# Designing a minibinder against a SnoaL-like domain-containing protein

Target, a SnoaL-like domain-containing protein: MTGFRQAVEARDVAAIEATLAPDVVFRSPVAFRPYPGKAITAAILRGVLRVFEDFRYVREIGGDRDHALVFQARIGEVEVEGCDFLRLDEDGLVSELTVMVRPLSAAHALSEAMAAQFPQIQREATEA

Starting binder, 87 residues: SDEEKVQKILDQLKEIPNPTNISLYISFIEYSLSKILEKVGDKELLKKFKEVMRRIQEEDISDEEIEELKKEMISILEKLLEKLKKQ

Structure prediction before any mutation:
Amino acid sequence: MTGFRQAVEARDVAAIEATLAPDVVFRSPVAFRPYPGKAITAAILRGVLRVFEDFRYVREIGGDRDHALVFQARIGEVEVEGCDFLRLDEDGLVSELTVMVRPLSAAHALSEAMAAQFPQIQREATEA
Amino acid sequence: SDEEKVQKILDQLKEIPNPTNISLYISFIEYSLSKILEKVGDKELLKKFKEVMRRIQEEDISDEEIEELKKEMISILEKLLEKLKKQ
């Protein structure tokens, strides 16, 4: 079990941030462009923790450096299923985080909820 | 209301200086804005919005292009807000 999974399940934001490489690259389920940087990635993860209800990891598939963490959650009445794809660097820190979600209505609900969170996400990313 | 949503988006977008954050925010608001633009029925404004969205999702888009698209989106939002106030 990855340190990232343990930190997320504990809802320990400081521990989650500690698992990220300084040069981590985040890939969103709703924007194609990659977003480099630990500060913005951690702020996004904080925002997601505020948005998702009943979040749980239900399946993990792992290899040496790559891990897929399948999750289930809810936004209001909208059921969300997705996957956190992690790539670990040589120090065991997350250097790539790609998130995918299903179905299409879940992606829409997530994008709207994250847009509402964006003022706080931006403040947290710049104040870290 | 749609007017309040558009006003909030306009105010927030004006306060985002970082190109990475600009592109991320625009992507997050795409769906809600597209719904409002479709209801308003201004085909030219909708076409301009879709072109901004197409360009901002390009993998190799430059920071300069993102800043240009921010200005274009602000113009779209201002025109949309004007139309919503006249209802």

The site spans a largely hydrophobic helical surface, including target M114, A115 and F118, and a loop running from target V30 to Y35. Binder helix 2 touches both, while helices 3 and 4 meet the loop. All structures and binding effects here are computer predictions, not measurements.

Each round swaps binder residues in the current lead, the best design so far.

## Round 1: S27I

Problem: What happens when S27I puts a branched hydrophobic side chain on helix 2?

Solution: Predicted binding is weaker, so serine stays. Isoleucine keeps serine's contact with target A31 and adds target V30. Elsewhere, binder K35 gains a salt bridge and binder D63 loses one. These mixed changes do not clearly explain the loss.

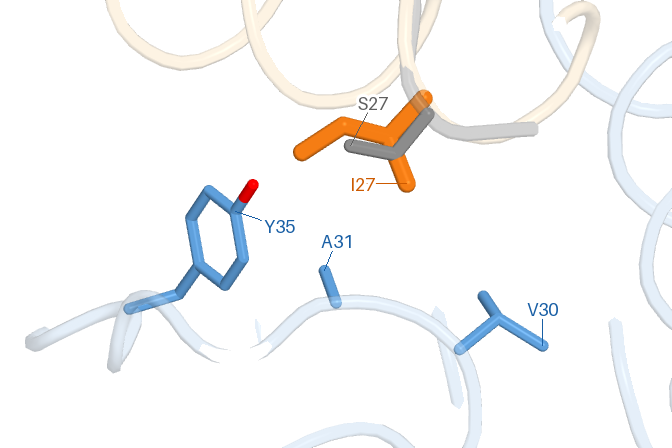
S27I beside target V30, A31 and Y35, with the old side chain gray, the new one orange and target residues blue. Only one of the repeated predictions is pictured each time, with dashes for its possible hydrogen bonds; some don't hold up in repeat predictions, and the text doesn't count them.

## Round 2: S23A/S27F/Q57N

Problem: How does S23A/S27F/Q57N, spread over helices 2 and 3, fare?

Solution: It is predicted to bind worse and is dropped. Alanine lacks the hydroxyl that hydrogen-bonds to target Y35. Binder F27 still meets target A31, and binder N57 still bonds to the backbone of target F32. The missing hydroxyl may matter, but no swap is tested alone.

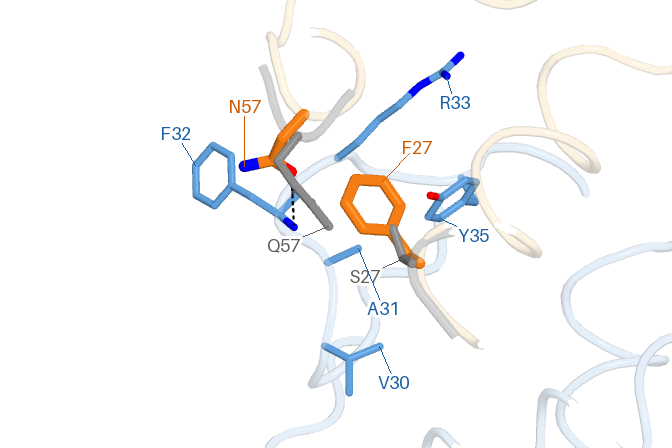
S27F/Q57N with target V30, A31, F32, R33 and Y35.

## Round 3: L24V

Problem: L24V shortens a hydrophobic side chain on helix 2. What follows?

Solution: A predicted loss, so leucine remains. Both side chains touch target Y35 and F118, but with valine, binder S23 loses its hydrogen bond to target Y35. Leucine's longer reach may seat the helix better.

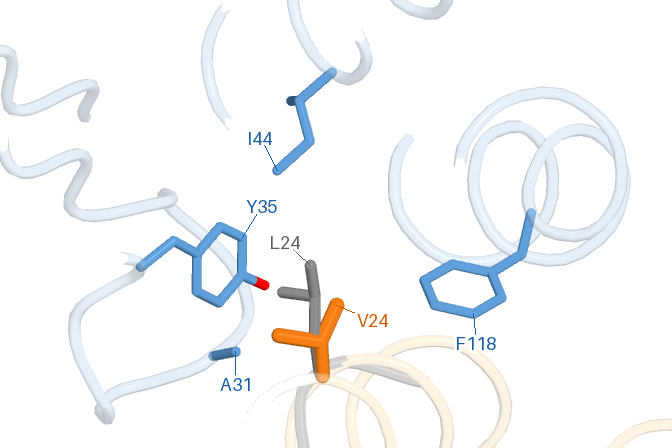
L24V among target A31, Y35, I44 and F118.

## Round 4: F28W

Problem: What does a larger ring on helix 2, F28W, do?

Solution: Predicted binding is about the same, and phenylalanine stays. Tryptophan keeps the contacts with target V30, I44, M114, A115 and F118 and also reaches target I121. The patch seems to accept the extra bulk without rewarding it.

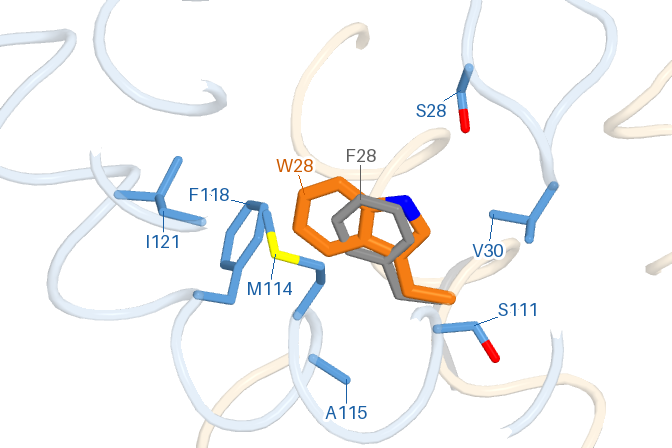
F28W with target V30, M114, A115, F118 and I121.

## Round 5: T20E

Problem: How does adding a negative charge to helix 2 with T20E affect the design?

Solution: It is predicted to be harmless but no help, and is not kept. Threonine rests against target Y35, whereas glutamate only grazes target R33, Y35 and P36, forming no salt bridge with the arginine.

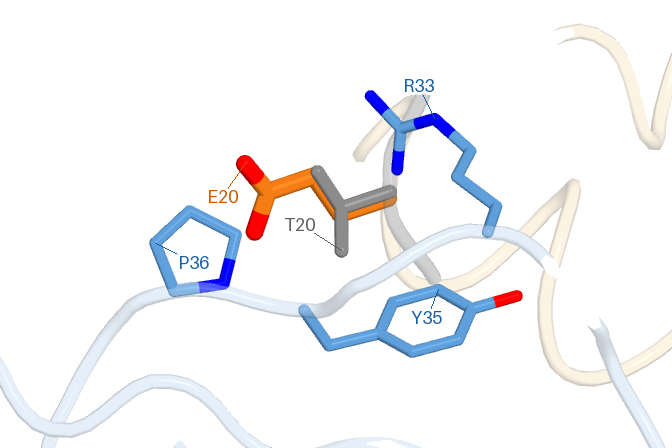
T20E near target R33, Y35 and P36.

## Round 6: I16T

Problem: I16T makes the loop before helix 2 more polar. What is the effect?

Solution: Predicted binding is stronger, and I16T joins the current lead. Threonine touches target F118 and Q122, as isoleucine does. Nearby, binder Q12 gains contact with target F118, and the backbone of binder E15 hydrogen-bonds to target Q122, although contacts with target F32 and R33 are lost elsewhere. A smaller side chain may let the binder loop settle against the target helix.

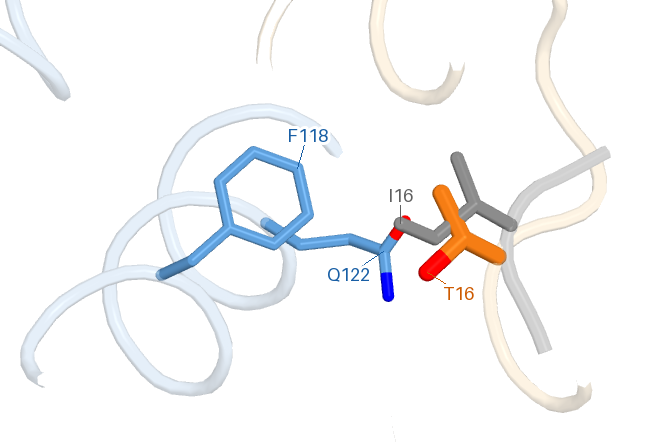
I16T beside target F118 and Q122.

## Round 7: T20S

Problem: What comes of removing a methyl group from helix 2 with T20S?

Solution: The prediction hardly moves, so threonine stays. Serine gives up steady contact with target Y35 and merely brushes it and target R33. Together with T20E, this suggests that the contact contributes little.

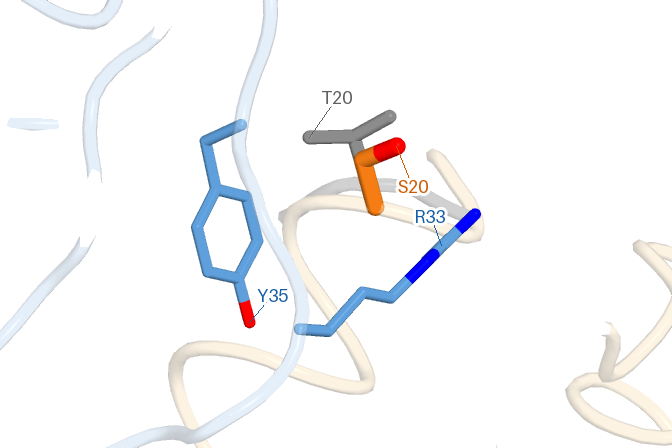
T20S near target R33 and Y35.

## Round 8: Q12I

Problem: How does Q12I, a polar-to-hydrophobic swap on helix 1, compare?

Solution: Predicted binding is essentially unchanged, and glutamine remains. Isoleucine keeps the contact with target F118 but loses target P119. Contacts gained and lost elsewhere may balance out.

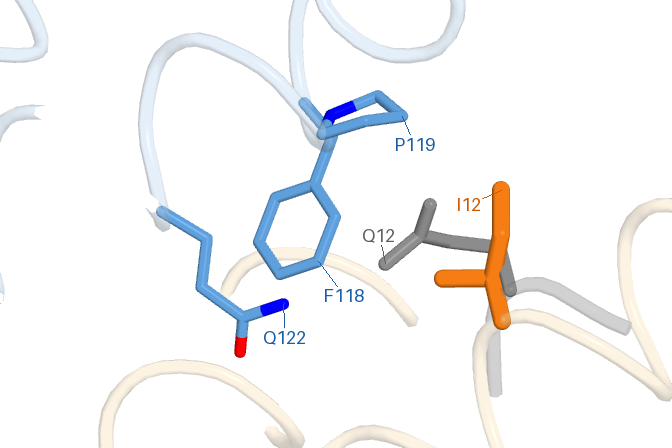
Q12I with target F118, P119 and Q122.

## Round 9: N21F/Y25F/I61V

Problem: N21F/Y25F/I61V places two phenylalanines on helix 2 and trims a loop residue. What results?

Solution: A predicted gain, and all three swaps are carried forward. Binder N21 touches target F118 and hydrogen-bonds to target Q122, while its replacement spreads across target I40, F118, Q122, A125 and T126. Binder F25 keeps tyrosine's contact with target F118 but not A115. Binder V61 skims target R33, where isoleucine has no steady contact. Burying more surface at position 21 is a plausible cause, though the swaps are not separated.

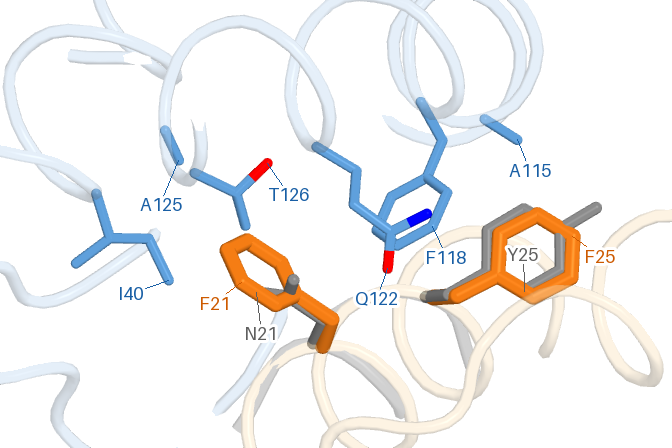
N21F/Y25F with target I40, A115, F118, Q122, A125 and T126.

## Round 10: L24E

Problem: What if L24E puts a carboxylate on helix 2?

Solution: The design is predicted to bind far worse, so leucine stays. Leucine lies against target Y35, I44 and F118. Glutamate gains a hydrogen bond to target Y35 but loses target F118. That bond probably cannot repay the cost of stripping water from a charge in hydrophobic surroundings.

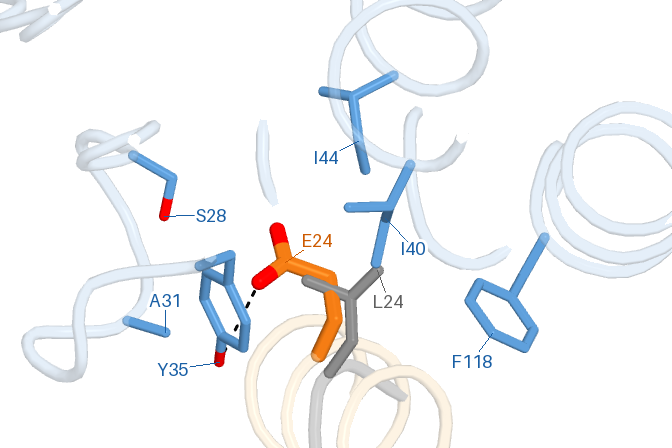
L24E among target Y35, I40, I44 and F118.

## Round 11: L24W/F28W/K35W

Problem: How does helix 2 respond to three tryptophans, L24W/F28W/K35W?

Solution: Predicted binding is much weaker, and the set is discarded. Binder W24 hydrogen-bonds to target Y35 and trades target I44 for I40 and I121. Binder W28 loses target A115 and F118, and K35W removes a salt bridge with target E112. F28W alone is neutral in an earlier lead, which points toward the other swaps or their combined bulk.

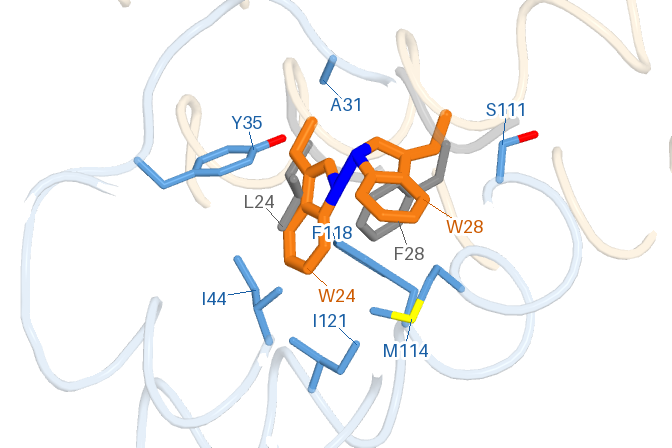
L24W/F28W with target Y35, I44, S111, M114, F118 and I121.

## Round 12: T16D

Problem: What does an acidic residue, T16D, do in the loop before helix 2?

Solution: It is predicted to be harmful, and threonine is retained. Threonine leans on target F118, while aspartate finds no steady partner. Its charge likely favors water over the aromatic ring.

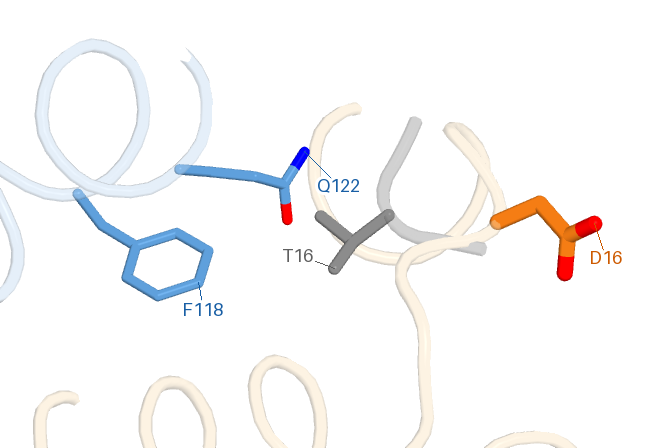
T16D near target F118 and Q122.

## Round 13: Y31S

Problem: Y31S removes a ring from helix 2 but keeps a hydroxyl. How does it fare?

Solution: Predicted binding holds level, and the current lead stands. Serine loses tyrosine's packing against target H108 yet still hydrogen-bonds to it, so the ring appears dispensable.

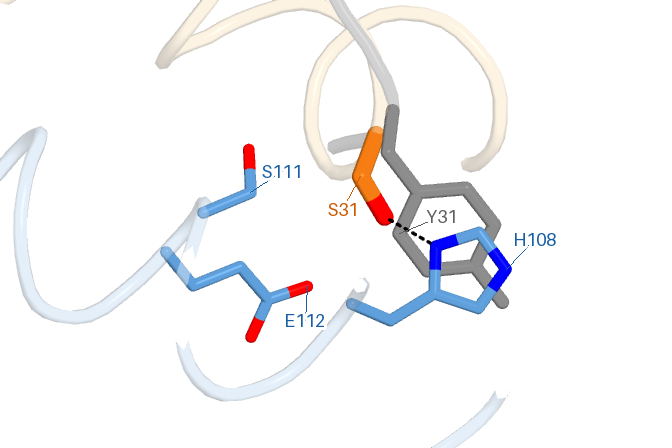
Y31S beside target H108, S111 and E112.

## Round 14: F25V

Problem: What happens when F25V exchanges a helix 2 ring for a small branched side chain?

Solution: The predicted loss is large, so phenylalanine stays. Valine still touches target F118, but binder T16 loses that residue and binder F21 loses target T126. The ring may brace its neighbors, and valine is also less suited to a helix.

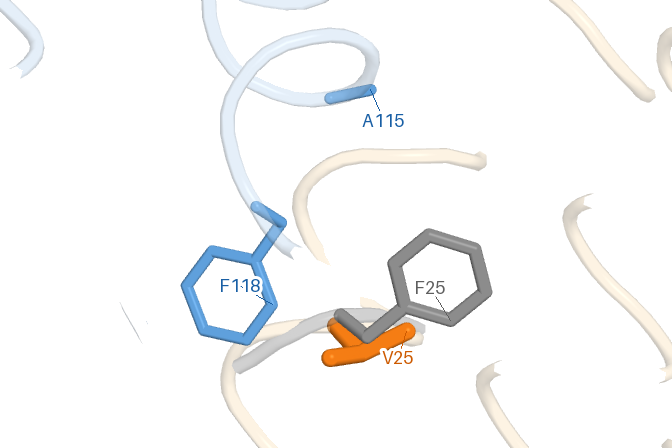
F25V with target A115 and F118.

## Round 15: T16W

Problem: What is the effect of an aromatic loop residue, T16W?

Solution: It is predicted to weaken binding greatly and is dropped. Tryptophan keeps target F118 and adds target Q122. However, binder Q12 loses target F118, and the backbone of binder F28 loses its hydrogen bond to target S111. The bulk may shift how the binder sits.

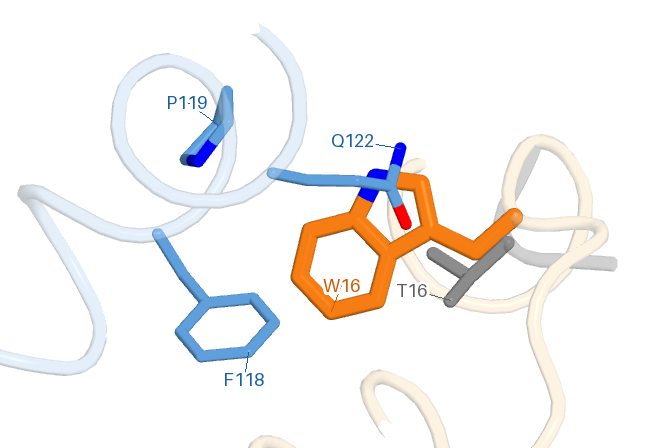
T16W beside target F118, P119 and Q122.

## Round 16: Q57M

Problem: Q57M replaces an amide on helix 3 with a thioether. What follows?

Solution: The design is predicted to bind better and becomes the current lead. Glutamine hydrogen-bonds to the backbone of target F32. Methionine makes such a bond through its own backbone and also nestles against target V30. Binder D63 and I66 engage target R33, while binder S27 and F28 give up some contacts. A flexible nonpolar side chain plausibly suits the target's valine.

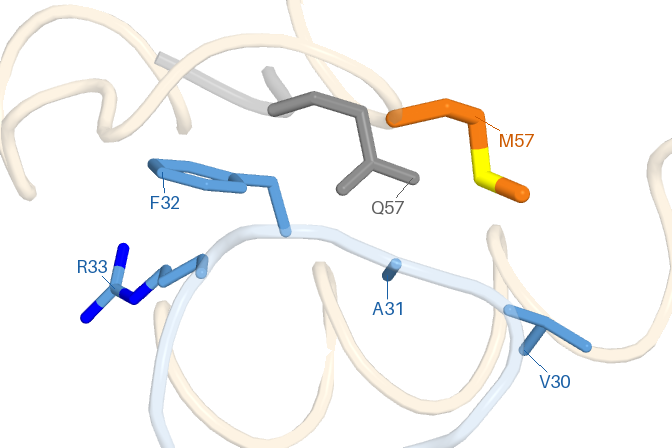
Q57M with target V30, A31, F32 and R33.

## Round 17: I29L

Problem: What does moving a side-chain branch on helix 2 with I29L change?

Solution: Predicted binding stays much the same, and the swap is not kept. Either residue only grazes target A115, consistent with a position at the edge of the interface.

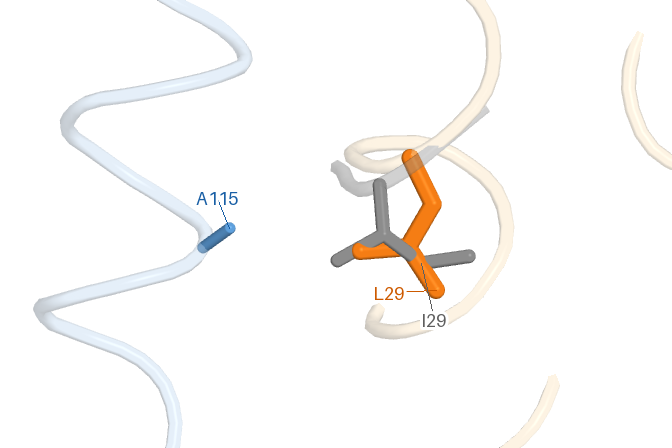
I29L near target A115.

## The final design

The best design carries I16T/N21F/Y25F/Q57M/I61V and is predicted to bind far better than the start, with a confidently modelled interface.

Final sequence: SDEEKVQKILDQLKETPNPTFISLFISFIEYSLSKILEKVGDKELLKKFKEVMRRIMEEDVSDEEIEELKKEMISILEKLLEKLKKQ

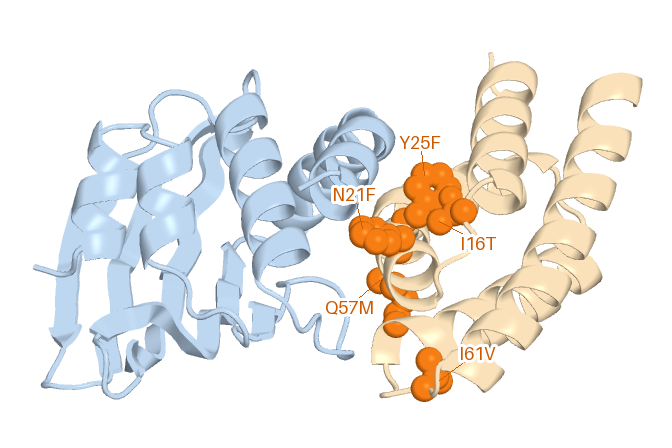
The final complex, with the target pale blue, the binder pale orange and side chains that differ from the start as orange spheres.

## What this target wants

The predictions favor a hydrophobic cluster around target F118, built from binder F21, L24, F25 and F28. Leucine is the best residue tried at position 24, and position 25 prefers a ring to valine. Position 28 accepts phenylalanine or, as a lone swap, tryptophan. Binder F21 covers a broad patch, though its benefit is seen only alongside other swaps. Beside the cluster, position 16 does best with small, uncharged threonine.

Along the target loop, the favored design sets binder M57 against target V30, bonds binder S23 to target Y35, and pairs binder D63 with target R33. Binder positions 12, 20, 29 and 31 tolerate the swaps tried.

The predictions argue against negative charge at binder positions 16 and 24, tryptophan at 16, valine at 24 or 25, isoleucine at 27, and loading helix 2 with tryptophans. An added contact does not ensure a predicted gain, so check what each swap does to the rest of the interface.